The binder covers a largely helical surface of an ANTAR domain-containing protein, where nonpolar side chains lie among charged ones. It is a nanobody of 125 residues, with binding loops CDR1, CDR2 and CDR3, and it is numbered sequentially rather than by an antibody scheme.

Target sequence: MWWFSKAKQKEIWDDPVEQPHGDIEAVNIIRAICRDAADSAEKLGRPEGRAAKNQEIERDRYERAARLAMEIAMKISDELMRDSAVREIIGLCMKANNIKTARALYRAIHAGSIKAEVLQEHPTLEGEQG

Starting binder sequence: EVQLVESGGGVVQPGGSLRLSCAASGFSRRFYSMYWYRQAAGIERELIAYISFDGDIDYVDSVKGRFTISRDNSENTMYLQMNSLRAEDTGLYYCARLDDLFSARPPRPEDIDHWGQGTLVTVSS

The predicted pose of the binder on its target:
């Protein structure tokens, strides 16, 4: 019986997130969110993924994950740690082929060392779009 | 204590112009899209124009060529220049903000994070 399926597994972004106990925990949670949503982002980023079934499910997972990760990142008090967290979110956006959003986030990074790492990982983000 | 305050509404004759402003305060995020909606009497709010977080601008067909949206990032203010106004442009004009740069689809009114209180535009002789 097809409807006799296991209960859908709860995602990190399905429940209200408890306030992280500091910036280190916040970054670790963001990394976990981005890791758990990476599969959905990659499916969206491939041309065949756009034609696949469940595209709306994968898009919803990606968007909800990215939203929650960004919400947490914006509450990080240390600038270098916040920039490092934003780097993780850029990676998720790039997997989803959301270059426009990734570039906007890249330009918001203050730390030159983190900007350099992002550009090394994602050379296409170097551009004149402002 | 996020606030959006519209201003610039008023009474104007057909063919006239108005410039609406939407001043934003209390926001801590810099990645947001801003929208203009309007609501005529007895009609649902309709999206008419927006400016995205990266500066992309679009309009619905009925206002294209007559209305111009712009943003002053230094003052956190959005504008809607309305020219060649018609009677059917009469209504309450709302600015709206969505602090989400990841969604690819147009927002429904229920998806909007923050609304202004609206400014009335009346086009009549």

All structures and binding effects here are computed, and it would take experiments to confirm them. Each variant alters the binder and is compared with the baseline, the best design up to that point.

How does Ala104Leu affect the thermodynamic favourability of binding? It is predicted to go up. In CDR3, the binder's Ala104 makes a backbone hydrogen bond to target Glu63. Leucine keeps that bond and also rests against target Arg59, Tyr62 and Asn98. The longer nonpolar side chain probably covers surface that alanine cannot reach, outweighing a lost contact between binder Phe31 and target Met70. This variant becomes the baseline.

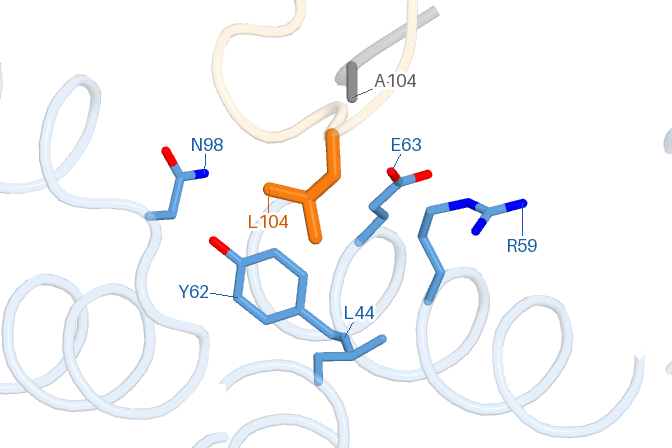
Ala104Leu is shown with the old side chain in gray, the new one in orange, and target Leu44, Arg59, Tyr62, Glu63 and Asn98 in blue. Only one of the repeated predictions is pictured each time, with dashes for its possible hydrogen bonds; only those that persist from model to model count as bonds in the text.

Could Phe31Tyr, Asp54Tyr and Phe102Met cost the binder some of its grip? Yes, the predicted grip loosens greatly, and the baseline stands. Beforehand, Phe102 in CDR3 nestles among target Ala66, Arg67, Met70, Ile89, Cys93, Thr101 and Leu105. Asp54 in CDR2 forms a salt bridge with target Lys100, and Phe31 in CDR1 only grazes the surface. The variant cannot be placed reliably on the target. Flexible methionine may fill that mostly nonpolar pocket less well than a flat ring, but any of the changes could contribute.

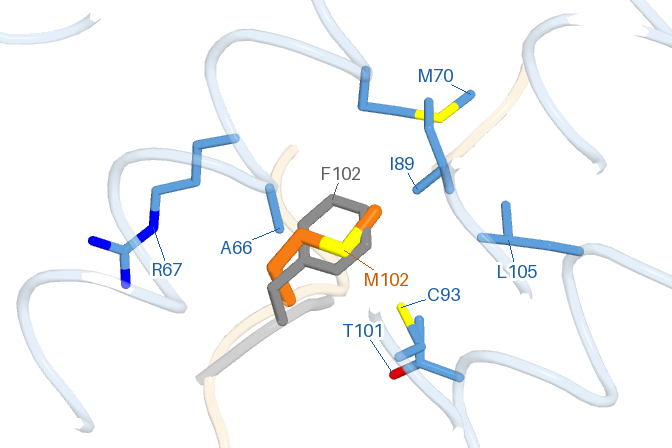
Phe102Met is shown among target Ala66, Arg67, Met70, Ile89, Cys93, Thr101 and Leu105.

Could Phe31Val, Gly55Lys and Asp113Asn boost binding? No, they are predicted to reduce it, and none is kept. Phe31 brushes target Ala104, Leu105 and Ala108, whereas the shorter valine makes no lasting contact. Binder positions 55 in CDR2 and 113 in CDR3 have no steady partner before or after. Losing the ring's reach may matter, though such light contacts do not settle the cause.

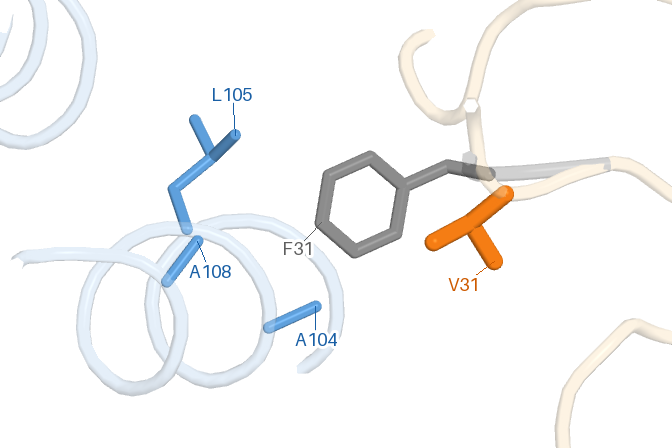
Phe31Val is shown beside target Ala104, Leu105 and Ala108.

Would you expect Phe53Gln, Phe102Tyr and Arg105Asp to loosen the binder's hold? Yes, the modelled hold loosens sharply, so the baseline stays. Phe53 in CDR2 lies against target Lys100, Thr101 and Ala104, Phe102 occupies its pocket, and Arg105 in CDR3 leans on target Arg59. No dependable arrangement emerges for the variant. Glutamine removes an aromatic surface and tyrosine brings a hydroxyl that can be costly to bury, so both are plausible causes, though neither is isolated.

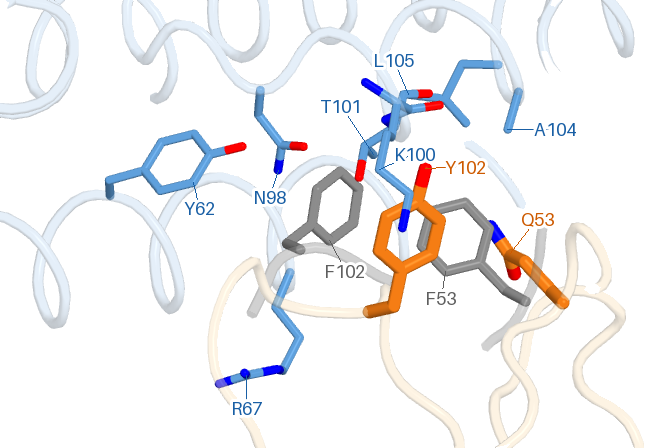
Phe102Tyr and Phe53Gln are overlaid on the baseline pose, with target Tyr62, Arg67, Asn98, Lys100, Thr101, Ala104 and Leu105.

Is the Asp100Ala variant likely to gain or lose affinity? It is predicted to lose affinity, and aspartate is retained. Asp100 in CDR3 lies against target Arg67 and forms a salt bridge with it. Alanine has no stable contact, and binder Phe53 also loses touch with target Thr101. This single change suggests that a negative charge near Arg67 is useful.

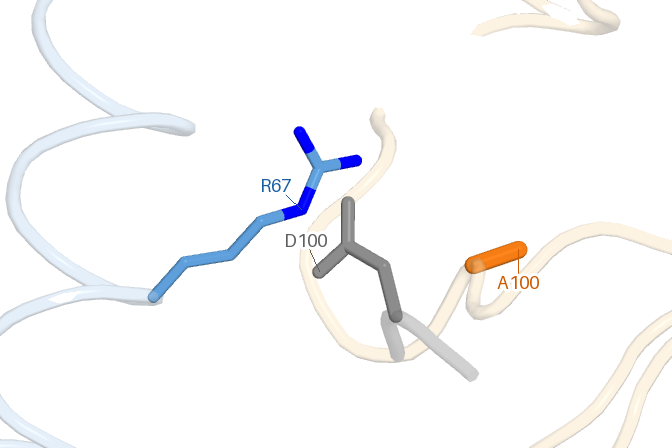
Asp100Ala is shown beside target Arg67.

What do Asp54Gln, Arg105Asp and Pro109Phe do to the favourability of binding? The computed favourability rises, and all three enter the baseline. Asp105 forms a salt bridge with target Arg59, where arginine had set like charges side by side. Gln54 touches target Lys100 without the former salt bridge, while position 109 in CDR3 has no steady contact in either form. Elsewhere, binder Phe31 regains target Met70, binder Asp99 pairs with target Arg67, and binder Leu104 reaches target Leu44. Binder Phe53 loses target Thr101, and binder Asp56 loses its salt bridge to Lys100. With so much shifting, no one change can take the credit.

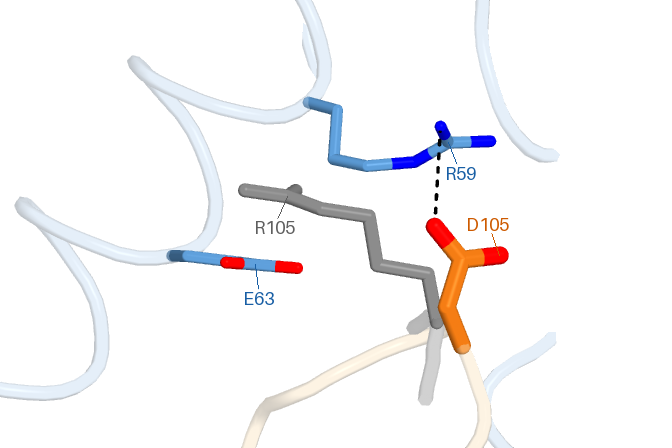
Arg105Asp is shown with target Arg59 and Glu63.

Could Arg30Phe, Ser103Gly and Leu104Phe weaken the binder's grip? Yes, it is predicted to be far weaker, and the changes are dropped. In the baseline, Arg30 in CDR1 rests on target Ala108, and Ser103 in CDR3 skims target Glu63, Arg67, Asn98 and Lys100. Leu104 fits against target Leu44, Tyr62 and Asn98 while its backbone bonds to Glu63. The variant's placement is uncertain. A rigid ring may fit poorly at 104, and glycine may make the loop too mobile.

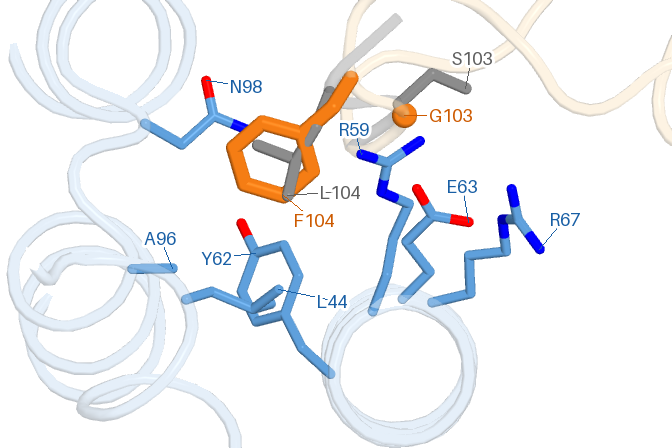
Leu104Phe and Ser103Gly are shown with target Leu44, Arg59, Tyr62, Glu63, Arg67, Ala96 and Asn98.

Could Arg30Glu, together with Ser103Gly and Leu104Phe, strengthen binding? No, predicted binding falls steeply, leaving the baseline as it is. The same contacts are at stake, and again no trustworthy complex emerges. An acidic and an aromatic residue at binder position 30 fare alike, which may implicate the shared CDR3 changes. However, both variants also remove Arg30, so its loss remains a possible cause.

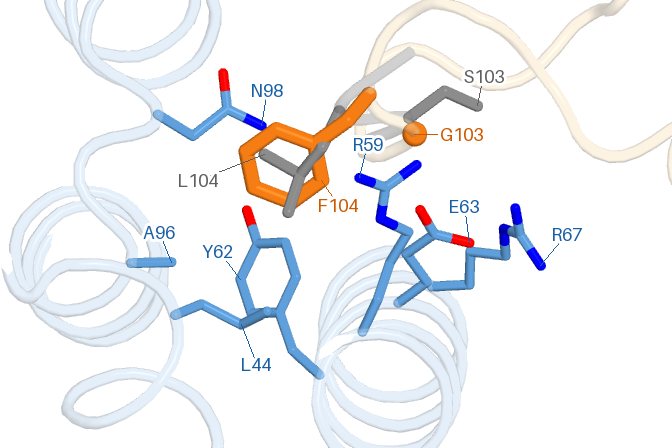
Leu104Phe and Ser103Gly appear against target Leu44, Arg59, Tyr62, Glu63, Arg67, Ala96 and Asn98.

Would you expect Gln54Asp to loosen the hold? No, the predicted hold is about the same, and the baseline keeps glutamine. Both residues lie against target Lys100, and aspartate forms no salt bridge here. Binder Leu104 loses contact with target Leu44 at no evident cost. In this setting, position 54 does not seem to need a charge.

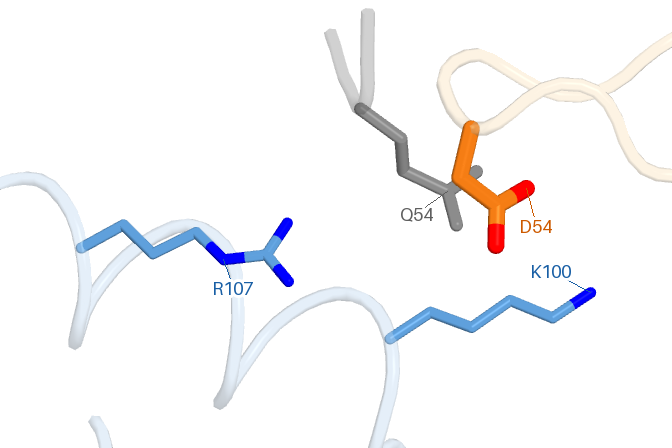
Gln54Asp is shown with target Lys100 and Arg107.

Is a variant with Arg29Leu, Gln54Asp and Asp105Arg likely to gain or lose affinity? It is predicted to gain, and it becomes the baseline. Position 29 in CDR1 has no lasting target contact either way, and position 54 stays against target Lys100. Arg105 gives up the salt bridge to target Arg59 and lies against it despite their like charges. These contacts do not explain the gain, but they suggest that the bridge is dispensable.

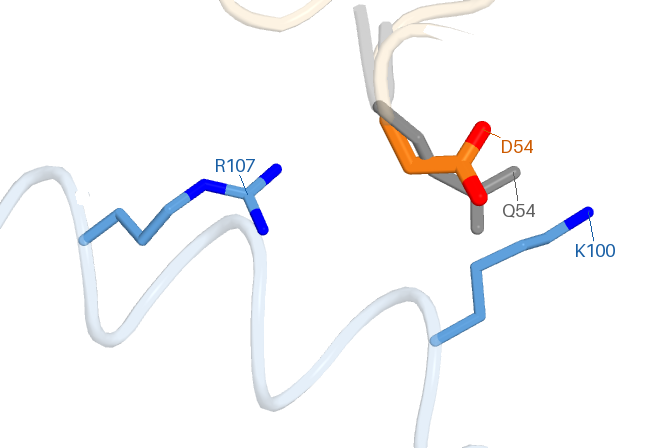
Gln54Asp appears beside target Lys100 and Arg107.

How is the favourability of binding affected by Leu104Trp? It is computed to go down a long way, so leucine stays. Leu104 contacts target Arg59, Tyr62 and Asn98 and makes the backbone hydrogen bond to Glu63. With tryptophan, the binder finds no convincing position. The large double ring probably exceeds the available room, which would make size and shape matter here as well as nonpolar character.

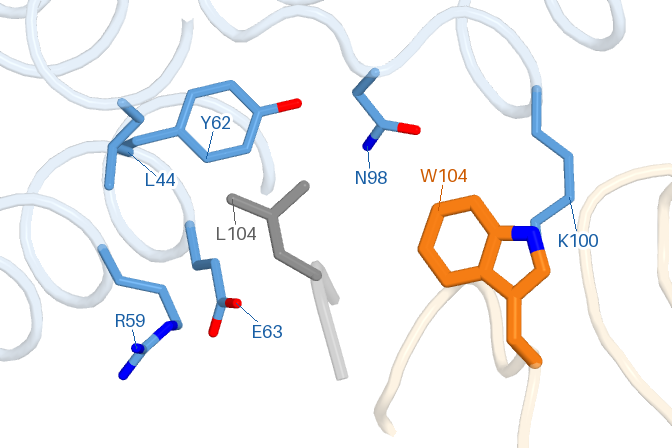
Leu104Trp is overlaid on the baseline pose, with target Leu44, Arg59, Tyr62, Glu63, Asn98 and Lys100.

Could Asp54Leu, Leu98Tyr and Arg105Lys cost the binder some grip? Yes, the modelled grip loosens greatly, and none is carried forward. Leu54 still touches target Lys100, and Lys105 sits against target Arg59 much as arginine does. Binder position 98 in CDR3 makes no steady contact before or after. Binder Phe53 loses its contact with Lys100, but that seems too little to explain so large a drop. An effect of tyrosine on the loop's shape is one possibility.

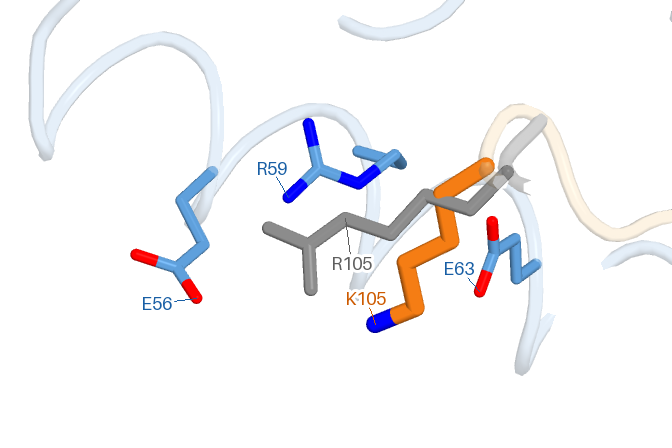
Arg105Lys is shown with target Glu56, Arg59 and Glu63.

Could Phe53Ser, Asp54Glu and Leu101Ser boost binding? No, they are predicted to reduce it severely, and the baseline holds. Before the changes, Phe53 and Asp54 both meet target Lys100, with the ring also covering target Thr101 and Ala104. Leu101 in CDR3 presses on Thr101 and hydrogen bonds to it through the backbone. The variant has no reliable bound structure. The small, polar serines probably remove useful packing around Thr101, though the separate effects are unknown.

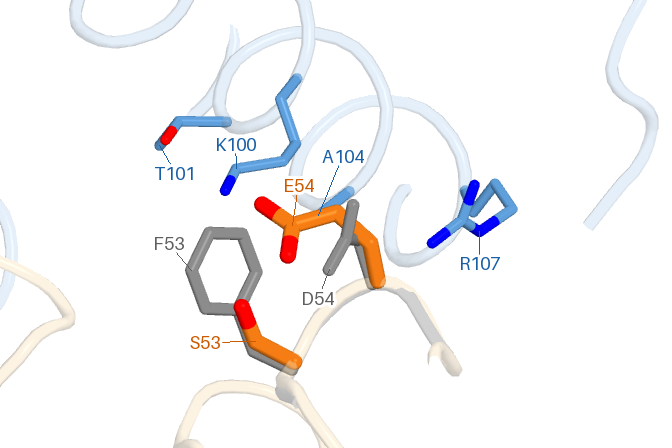
Asp54Glu and Phe53Ser are overlaid on the baseline pose, with target Lys100, Thr101, Ala104 and Arg107.

Would you expect Phe102Tyr, Leu104Val and Arg105Lys to loosen the hold? Yes, the predicted hold is much looser, and the variant is set aside. These changes affect the ring in the pocket, the leucine by target Tyr62 and the arginine by target Arg59, and their new contacts cannot be assigned with confidence. Both variants containing Tyr102 fare badly, consistent with a pocket that disfavours a hydroxyl, but the shorter valine may also lose packing.

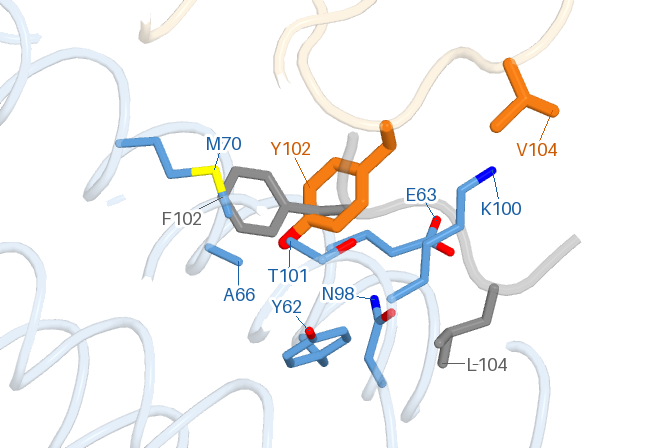
Phe102Tyr and Leu104Val are shown with target Tyr62, Glu63, Ala66, Met70, Asn98, Lys100 and Thr101.

Is the Arg105Leu variant likely to gain or lose affinity? Probably neither, as predicted affinity stays about level, and the baseline keeps arginine. Leucine still rests on target Arg59 while removing the pairing of like charges. Charge at binder position 105 therefore seems to matter little.

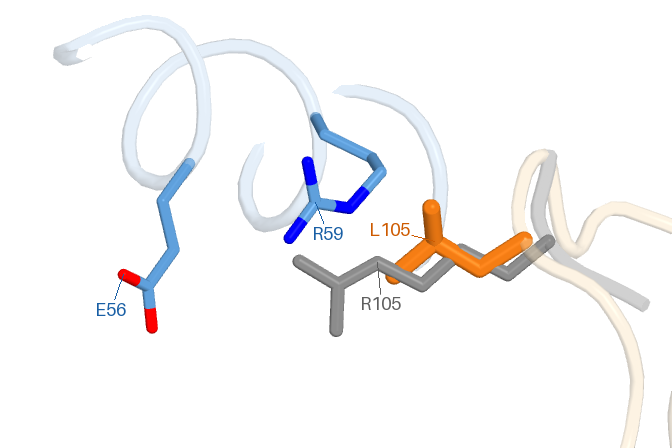
Arg105Leu is shown with target Glu56 and Arg59.

The best design overall carries Arg29Leu, Ala104Leu and Pro109Phe relative to the start. It is predicted to bind far better than the starting binder, with a confidently modelled interface.

Final binder sequence: EVQLVESGGGVVQPGGSLRLSCAASGFSLRFYSMYWYRQAAGIERELIAYISFDGDIDYVDSVKGRFTISRDNSENTMYLQMNSLRAEDTGLYYCARLDDLFSLRPPRFEDIDHWGQGTLVTVSS

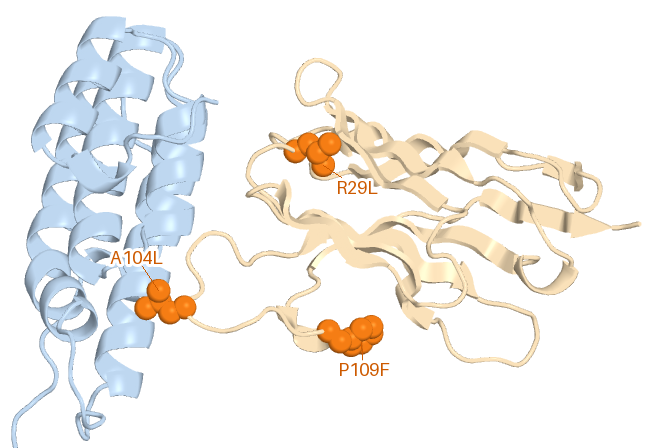
The whole final complex is shown with the target in pale blue, the binder in pale orange, and the side chains that differ from the start as orange spheres.

The predictions favour a binder whose CDR3 sets Phe102 into the pocket around target Met70, Ile89 and Cys93, and a medium-sized nonpolar side chain at 104 beside target Tyr62. The evidence is clearest at 104, where leucine outperforms both alanine and tryptophan in single changes. Binder Phe53 and Leu101 supply nonpolar packing around target Thr101, while binder Phe31 covers target Met70, Met74, Leu105 and Ala108, and binder Arg30 hydrogen bonds to the backbone of target Arg107. Support for these residues, as for Phe102, comes from contacts and combined changes.

The predictions also favour an acidic residue near target Arg67. Removing binder Asp100 is costly, although Asp99 supplies the salt bridge in the final model. Binder position 54 accepts aspartate or glutamine, and 105 accepts arginine or leucine, while contacts give no reason for any benefit from Leu29 or Phe109. The changes to avoid are a very bulky ring at 104, loss of the acid at 100 and, less certainly, smaller or more polar replacements at 31, 53, 101 and 102.